# Side-chain replacements in a minibinder against an S1 motif domain-containing protein

The target was a bacterial S1 motif domain-containing protein, with the sequence: MKSDELENNDWREEIKSRFPDWQTDVAIERWPAIRKSLSIGQPVSGEVIARAPFGVWVDINVGQPALLIVVNMKDAGMRRIAFDDYPPKGAVVLARINALGEQGEIGLTQLVPAK

The starting minibinder had the sequence: LKELLEEARELLMDGMMKGLEPGNSEGSRDFFEKQIDQIFDYVEELMDEEDGEEEAAEFLRELMRDLREDERRRRQ

Predicted starting complex, target first:
């Protein structure tokens, strides 16, 4: 079967288009400085650049993409969220950083802390 | 449900990791494992709710279906 580009959102190609150095040595070398400017719990906003089965990739304007997995999306604790319910490409989302990796990985959540 | 969880973890890790550069992919494994752990925490919390085992199975089946479709598109 041949994939039709109009029918598929290949999140890997979308990330490469927006962040061509993602996961390269260049981006990894830049990450320590970027990480120091970020904090767990920090509110951010960004544009959804791609949708994947496990969530959406977001450009939060720090030079690395961020991942908002399905279970951390708004309303995930209230009802089951299916792929068609994910924020669409181009949408602006509000979230907080809940994970910072070792080589340019950023995790997001829209869930409200139970505090 | 246990069999679904084992299959889902493999599909998630495989799906997340295939987009990574081969020379640097292992350095991101820990991050993605922790993302997957959050998905399974949600599943376990859902299973504690009334009728939650059925909801958890539906969530996993739909997610796994989408992951398998994503993989087929990549191979073709």
């Amino acid at each position: 079967m041949k994939s039709d580009e109009l029918e598929n959102n290949d999140w890997r190609e979308e990330i490469k288009s927006r962040f061509p150095d993602w996961q390269t040595d260049v981006a990894i070398e830049r990450w320590p400085a970027i990480r120091k400017s970020l904090s767990i719990g920090q509110p951010v906003s960004g544009e959804v650049i791609a949708r994947a089965p496990f969530g959406v990739w977001v450009d939060i304007n720090v030079g690395q993409p961020a991942l908002l997995i399905v279970v951390n999306m708004k309303d995930a604790g209230m009802r089951r969220i299916a792929f068609d319910d994910y924020p669409p490409k181009g949408a602006v989302v509000l979230a907080r950083i809940n994970a910072l990796g070792e080589q340019g990985e950023i995790g997001l959540t829209q869930l409200v802390p139970a505090k | 449900l246990k069999e679904l969880l084992e299959e889902a973890r493999e599909l998630l890790m495989d799906g997340m990791m295939k987009g990574l550069e081969p020379g640097n992919s292992e350095g991101s494994r820990d991050f993605f494992e922790k993302q997957i752990d959050q998905i399974f925490d949600y599943v376990e919390e859902l299973m504690d709710e009334e009728d939650g085992e059925e909801e958890a199975a539906e969530f996993l089946r739909e997610l796994m279906r989408d992951l398998r479709e994503d993989e087929r598109r990549r191979r073709q």

Structures and outcomes alike were computed rather than measured, each effect reflecting how a prediction rated the interface.

## Leucine 20 to phenylalanine, tyrosine 42 to asparagine, glutamate 58 to arginine, phenylalanine 59 to glutamate

With these binder replacements, the mutant ranked worse than the starting design, which remained the reference. Phe59 had rested against target Val70, whereas Glu59 lay against target Arg80, and Phe20 lacked leucine's contact with target Trp22. Asn42 kept target Val71 and added a hydrogen bond to the target's Gly77 backbone. Putting a charge where a ring had covered a hydrophobic residue was one plausible cost.

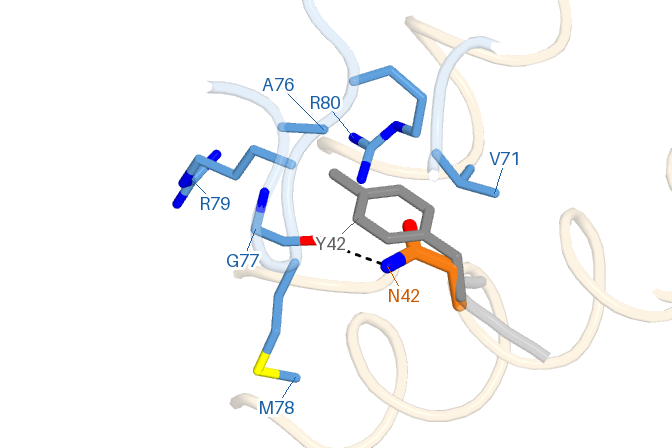
Tyrosine 42 to asparagine near target Val71, Gly77 and Met78, with the old side chain gray, the new one orange and target residues blue. Each close-up shows one of several predicted models, with close polar atoms joined by dashes; the text follows the consensus of the predictions, so the two can differ.

## Methionine 16 to glutamine, asparagine 24 to glutamine, leucine 63 to phenylalanine, aspartate 70 to glutamate

These replacements were predicted to diminish binding and were dropped. Gln24 lost asparagine's hydrogen bonds to target Gln23, Asp25 and Gln103. Glu70 gave up the salt bridge to target Arg12 and approached the like charge of target Asp10. These losses apparently outweighed new contacts from Gln16 to target Trp11 and from Phe63 to target Phe54.

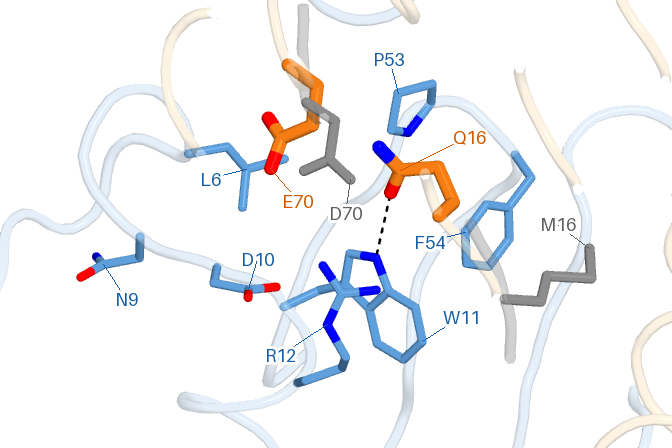
Aspartate 70 to glutamate and methionine 16 to glutamine, near target Asp10, Trp11, Arg12 and Phe54.

## Leucine 12 to isoleucine, glutamate 55 to aspartate

The ranking was essentially unchanged, and the reference stood. Both replacements were conservative and peripheral: position 12 lost a marginal contact with target Phe54, while Asp55 only grazed target Arg79.

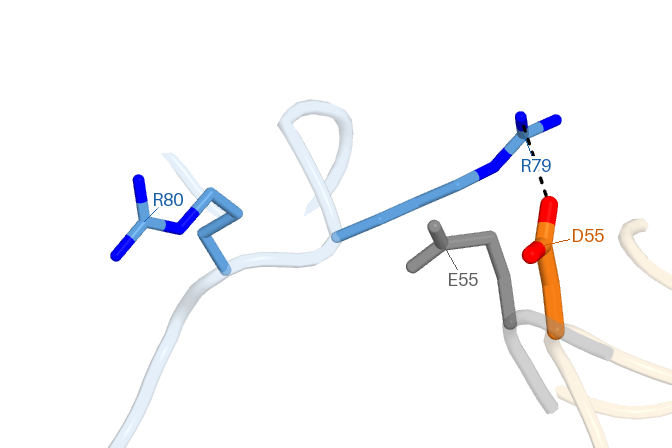
Glutamate 55 to aspartate, beside target Arg79 and Arg80.

## Lysine 18 to serine, asparagine 24 to methionine, aspartate 66 to leucine

This mutant ranked better and became the reference. Asp66 had touched only target Pro53, but Leu66 also reached target Leu6 and Phe83, a nonpolar patch that should suit leucine better than a carboxylate. Ser18 hydrogen-bonded to target Arg12, which the like-charged lysine had hardly met. Met24 stayed against target Ile28 but gave up hydrogen bonds to target Gln23 and Asp25. The three contributions could not be separated.

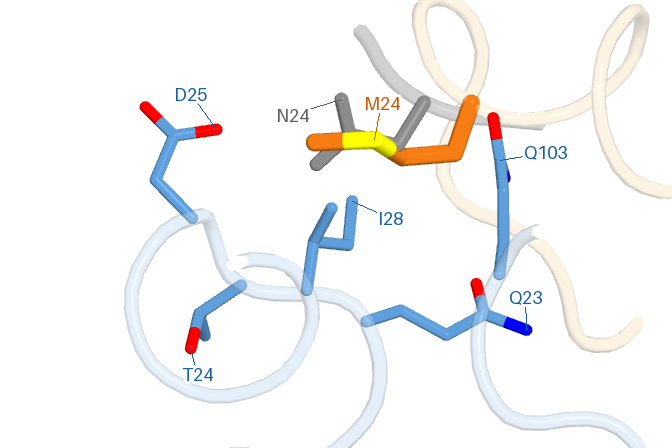
Asparagine 24 to methionine, among target Gln23, Asp25, Ile28 and Gln103.

## Isoleucine 39 to methionine, tyrosine 42 to arginine, glutamate 69 to threonine, aspartate 70 to proline

Predicted binding diminished, so none of these was kept. Asp70 had formed a salt bridge with target Arg12 and a hydrogen bond with target Trp11. Pro70 made no lasting contact and, lacking a backbone amide hydrogen, may have disturbed the binder's third helix. Thr69 also let go of target Leu6. Wider packing by Met39, which added target Phe54 and Ile69, was not enough to offset the other changes.

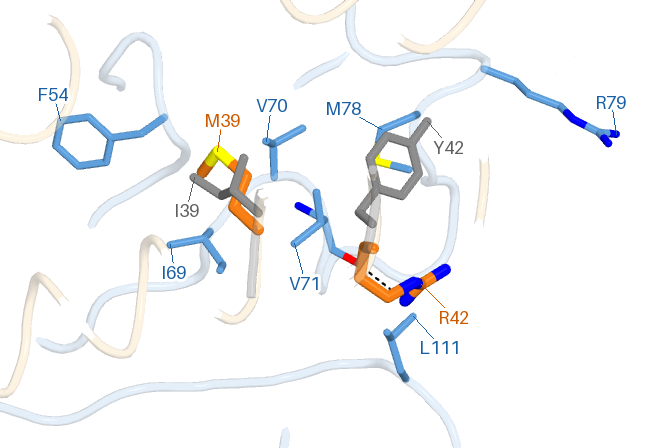
Tyrosine 42 to arginine and isoleucine 39 to methionine, near target Phe54, Ile69, Val71 and Met78.

## Glutamate 10 to arginine, glutamate 26 to proline, glycine 27 to lysine

The mutant ranked about level with the reference and was not adopted. Positions 10 and 26 had no stable target partner before or after. Lys27 leaned on target Gln103, which glycine had only brushed, without evident benefit.

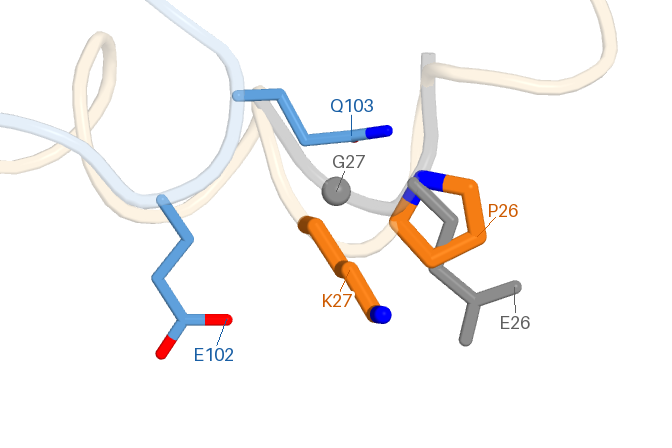
Glycine 27 to lysine and glutamate 26 to proline, beside target Glu102 and Gln103.

## Serine 18 to glutamate, glutamate 21 to proline, methionine 24 to asparagine

This combination ranked worse and was set aside. Restoring Asn24 in the binder's loop recovered its hydrogen bonds to target Gln23 and Asp25. However, Pro21 could not keep the salt bridge to target Lys16, and Glu18, despite its complementary charge, scarcely engaged target Arg12. Loss of serine's hydrogen bond to that arginine may have contributed.

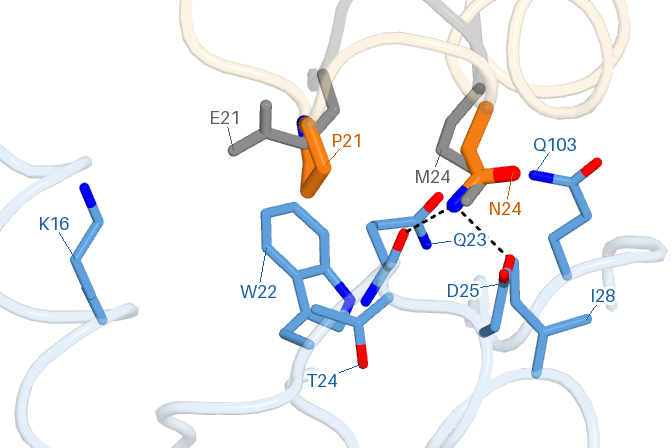
Methionine 24 to asparagine and glutamate 21 to proline, near target Lys16, Gln23 and Asp25.

## Leucine 20 to valine, serine 28 to threonine, glutamine 38 to isoleucine

Predicted binding hardly moved, leaving the reference in place. Val20 still met target Gln23, and Thr28 kept the hydrogen bond to target Glu105, though not that to target Gln103. Ile38 retained packing against target Ile69 while losing hydrogen bonds to target Asn72 and Asn98, suggesting that those bonds were dispensable or compensated here.

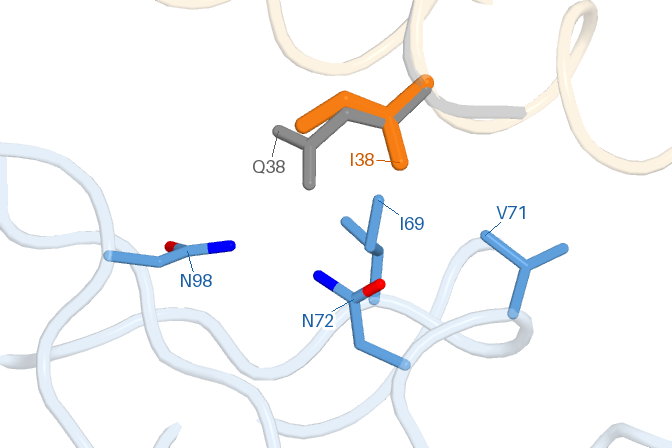
Glutamine 38 to isoleucine, with target Ile69, Val71, Asn72 and Asn98.

## Glycine 15 to arginine, methionine 16 to valine, glycine 19 to asparagine, glutamate 58 to isoleucine

The mutant ranked worse and was discarded. Ile58 could not reproduce glutamate's salt bridge to target Arg80. In the first helix, Val16 kept target Phe54 and Asn19 settled against target Trp11 and Arg12, but binder Ser18 lost its hydrogen bond to the latter. Adding side chains at two glycines may have disturbed the helix's close approach.

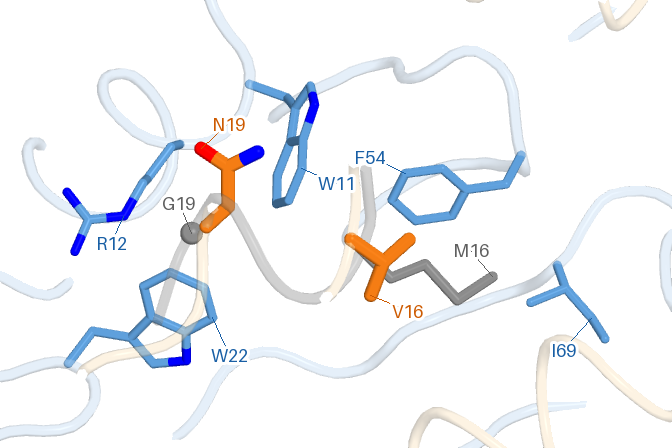
Glycine 19 to asparagine and methionine 16 to valine, near target Trp11, Arg12 and Phe54.

## Glutamate 10 to arginine, glycine 27 to lysine, phenylalanine 32 to tyrosine, glutamate 58 to tryptophan

Together these were predicted to boost binding, and all four entered the reference. Tyr32 preserved the ring contact with target Trp57 and added target Glu105. Trp58 exchanged the salt bridge for packing across target Arg80 and Ala82; a broad indole ring can lie well against arginine. Lys27 again met target Gln103, and Arg10 had no partner. Since those two had appeared in a neutral mutant, the aromatic replacements were the likelier contributors, although neither was isolated.

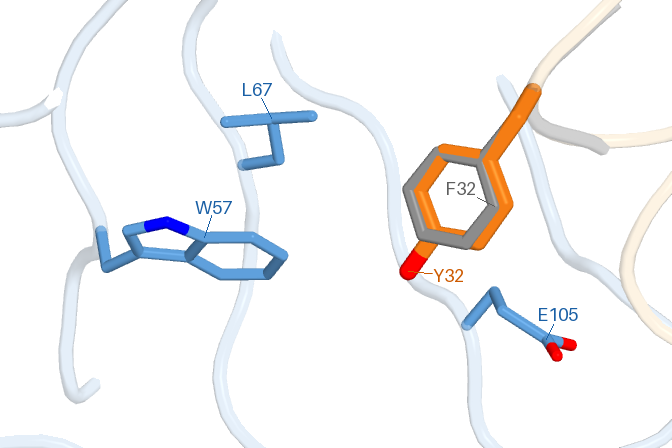
Phenylalanine 32 to tyrosine, with target Trp57, Leu67 and Glu105.

## Lysine 27 to arginine, tyrosine 42 to asparagine, arginine 73 to glutamate, arginine 74 to alanine

The result ranked worse than the new reference, which was retained. Tyr42 had spanned target Val71, Ala76 and Gly77, whereas Asn42 reached only the valine. Glu73 lost arginine's hydrogen bonds to the target backbone at Leu6 and Glu7, consistent with a carboxylate's inability to donate them. Ala74 largely withdrew from target Arg12, removing packing along with a possible repulsion.

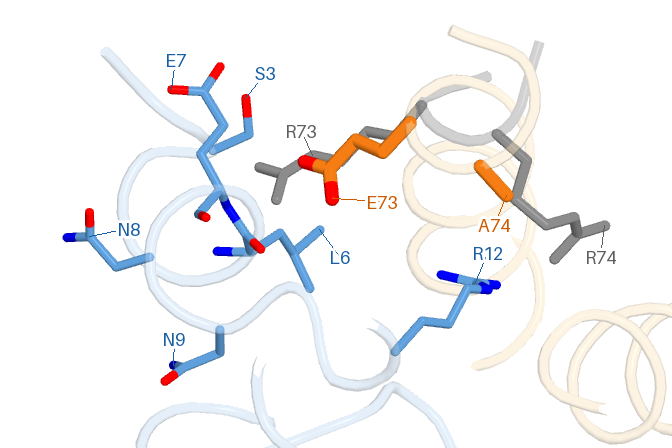
Arginine 73 to glutamate and arginine 74 to alanine, near target Leu6, Glu7 and Arg12.

## Leucine 20 to histidine, isoleucine 39 to serine, tyrosine 42 to methionine

These replacements diminished predicted binding and were not carried forward. Their own contacts did not explain why: Ser39 and Met42 kept the same partners, and His20 gained a hydrogen bond to target Gln23. Binder Gly19 and Glu21 did lose backbone hydrogen bonds to that glutamine, and a small polar serine may have covered target Val71 less well than isoleucine.

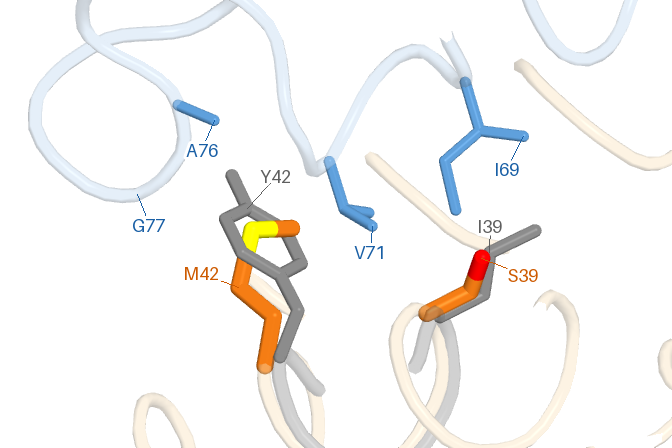
Tyrosine 42 to methionine and isoleucine 39 to serine, near target Val71, Ala76 and Gly77.

## Glutamine 35 to asparagine, phenylalanine 59 to tyrosine

The pair ranked worse, and the reference stood. Phe59 had covered target Val70 and Val71. Tyr59 instead lay against target Arg80 and hydrogen-bonded to the target backbone at Arg79 and Ile81, while binder Leu63 lost target Pro53. The hydroxyl perhaps drew the ring away from useful hydrophobic packing, although Asn35, now against target Ile69, could also have mattered.

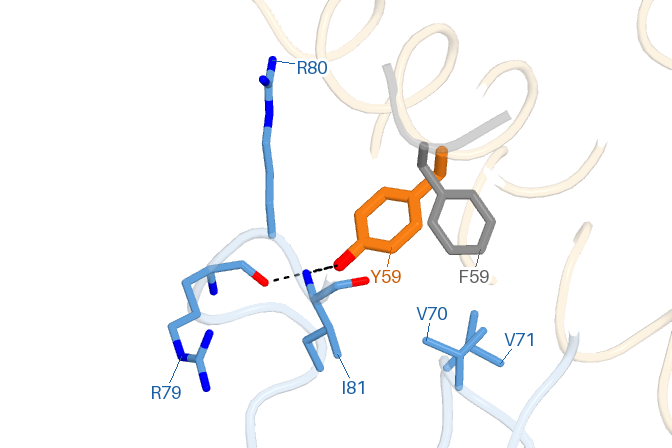
Phenylalanine 59 to tyrosine, among target Val70, Val71, Arg79, Arg80 and Ile81.

## Serine 18 to glycine, tyrosine 32 to alanine, leucine 67 to arginine, arginine 73 to tyrosine

This mutant ranked far worse and was rejected. It could not be placed reliably on the target, so only the old contacts offered clues. Alanine removed the ring that had met target Trp57, and arginine put a charge where binder Leu67 had covered target Pro53. The side chains that had hydrogen-bonded to target Arg12, Leu6 and Glu7 were also gone.

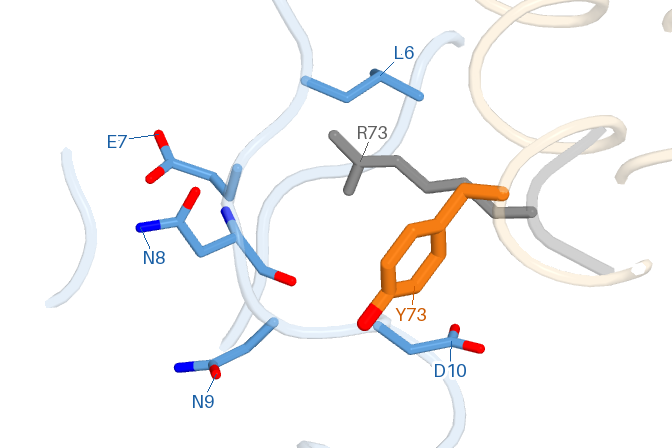
Arginine 73 to tyrosine, laid onto the reference's pose, beside target Leu6 through Asp10.

## Methionine 16 to lysine, glutamine 38 to leucine, aspartate 70 to tryptophan

Binding was predicted to diminish sharply, and the reference was kept. The binder shifted on the target. Lys16 abandoned target Phe54, and Leu38 lost the hydrogen bonds to target Asn72 and Asn98. Trp70 spread over a surface including target Leu6, Trp11 and Pro53 but forfeited aspartate's polar bonds to target Trp11 and Arg12. Its bulk may have helped displace the binder.

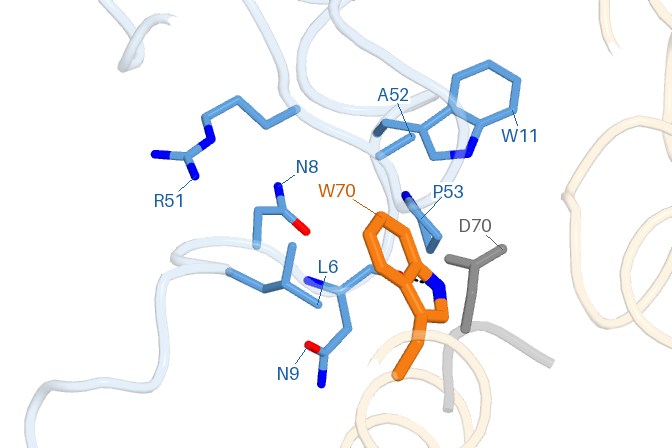
Aspartate 70 to tryptophan, among target Leu6, Asn9, Trp11, Arg51 and Pro53.

## Leucine 1 to methionine, serine 28 to threonine

The mutant ranked better and became the reference. Ser28 had hydrogen-bonded to target Glu105; Thr28 also packed against it and bonded to target Gln103. Nearby, binder Ser25 gained a hydrogen bond to target Gln103, and binder Lys27 a salt bridge to target Glu102. Position 1 remained off the interface, making threonine the likelier cause. Its earlier appearance in a neutral mutant suggested that any benefit depended on context, possibly on Lys27.

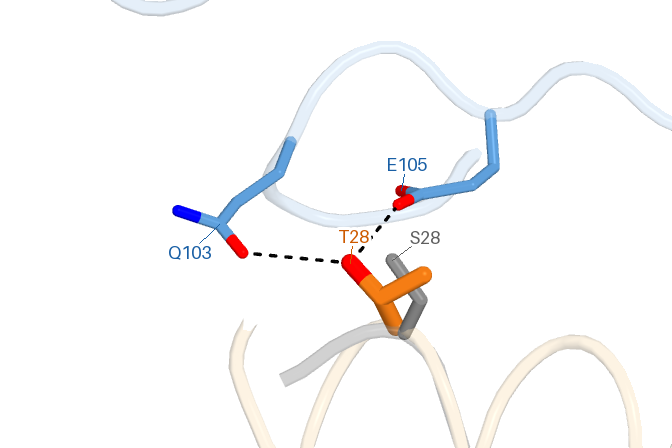
Serine 28 to threonine, beside target Gln103 and Glu105.

## Methionine 16 to leucine, glutamine 35 to glutamate, leucine 67 to phenylalanine

This set ranked far worse and was dropped. The direct contacts did not account for so large a change: Leu16 kept target Phe54, and Phe67 added it to target Pro53. Glu35 remained loosely beside target Leu67, Ile69 and Ala99, where a charge might be costly to desolvate. Elsewhere, hydrogen bonds from binder Gly19 to target Gln23 and from binder Gln38 to target Asn98 disappeared.

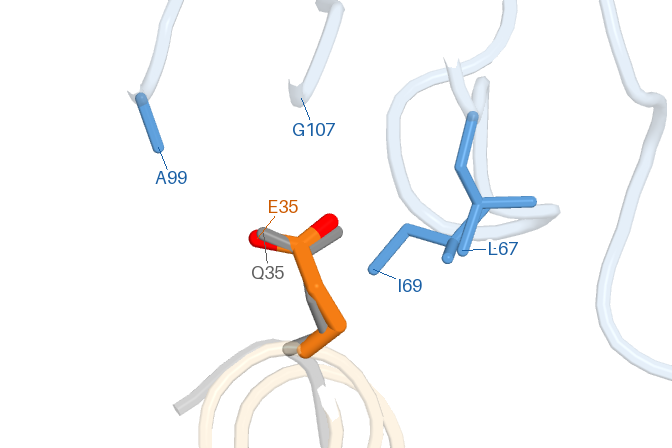
Glutamine 35 to glutamate, near target Leu67, Ile69, Ala99 and Gly107.

## Leucine 20 to valine, glutamate 21 to proline

No clear change in ranking followed, and the reference remained. Position 20 only skimmed target Gln23 either way. Pro21 still lay against that residue but lost the backbone hydrogen bond to it and the salt bridge to target Lys16, implying that neither was essential.

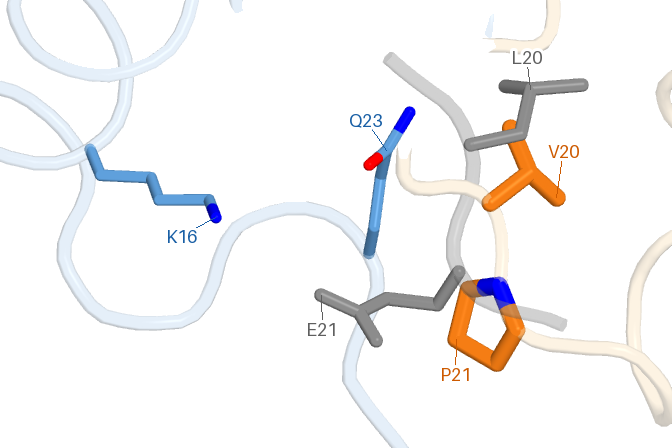
Glutamate 21 to proline and leucine 20 to valine, near target Lys16 and Gln23.

## Glutamate 21 to glutamine, glutamate 55 to tryptophan, tryptophan 58 to valine, arginine 65 to asparagine

Predicted binding diminished, and the mutant was not retained. Trp58 had covered target Arg80, Ile81 and Ala82, whereas Val58 hardly reached the arginine. Trp55 touched target Arg80 but sacrificed glutamate's salt bridge to it. These losses seemed the likelier causes, since position 65 had no partner and the bridge from position 21 to target Lys16, lost again here, had appeared dispensable.

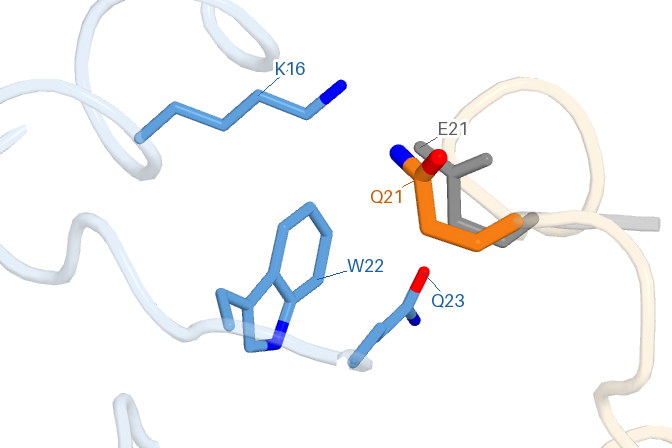
Glutamate 21 to glutamine, beside target Lys16, Trp22 and Gln23.

## The resulting design and what the predictions favored

The best design was the reference established by leucine 1 to methionine and serine 28 to threonine. It also carried Arg10, Ser18, Met24, Lys27, Tyr32, Trp58 and Leu66, and it ranked far better than the start, with a confidently predicted interface.

Its sequence was: MKELLEEARRLLMDGMMSGLEPGMSEKTRDFYEKQIDQIFDYVEELMDEEDGEEEAAWFLRELMRLLREDERRRRQ

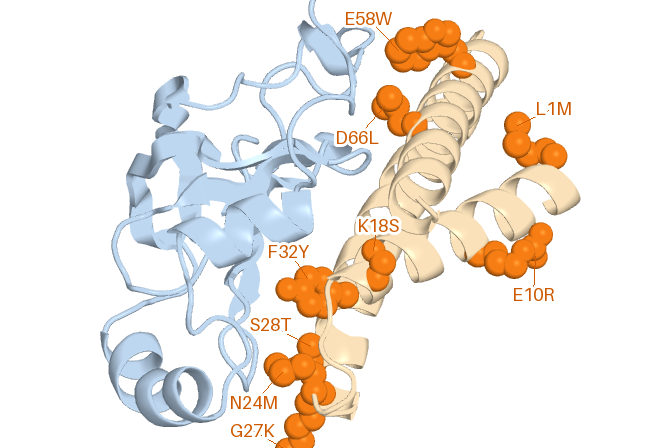
The whole final complex, with the target pale blue, the binder pale orange and side chains that differ from the start as orange spheres.

The predictions favored a broad hydrophobic face, although grouped replacements left each position's role an inference. Binder Met16 covered target Phe54, binder Phe31 and Tyr32 met the target strands around Ala99 and Trp57, and binder Ile39, Tyr42 and Phe59 surrounded target Val71. Leucines at binder positions 63, 66 and 67 gathered on target Pro53, while a large aromatic at 58 suited the target's Arg80 loop.

Around that face, the favored polar residues were serine at 18 and a short aspartate at 70 for target Arg12, lysine at 27 and threonine at 28 for the target loop from Glu102 to Glu105, and arginine at 73 for the target's Leu6 backbone. Binder positions 20 and 21 tolerated valine and proline.

The predictions disfavored combinations that put charge at binder positions 16, 35, 59 or 67, removed the rings at 32, 42 or 58, enlarged the glycines at 15 and 19, or replaced Asp70. Added contacts alone were a poor guide: the predictions favored extending the packing while keeping the hydrophobic face and the Asp70 salt bridge in place.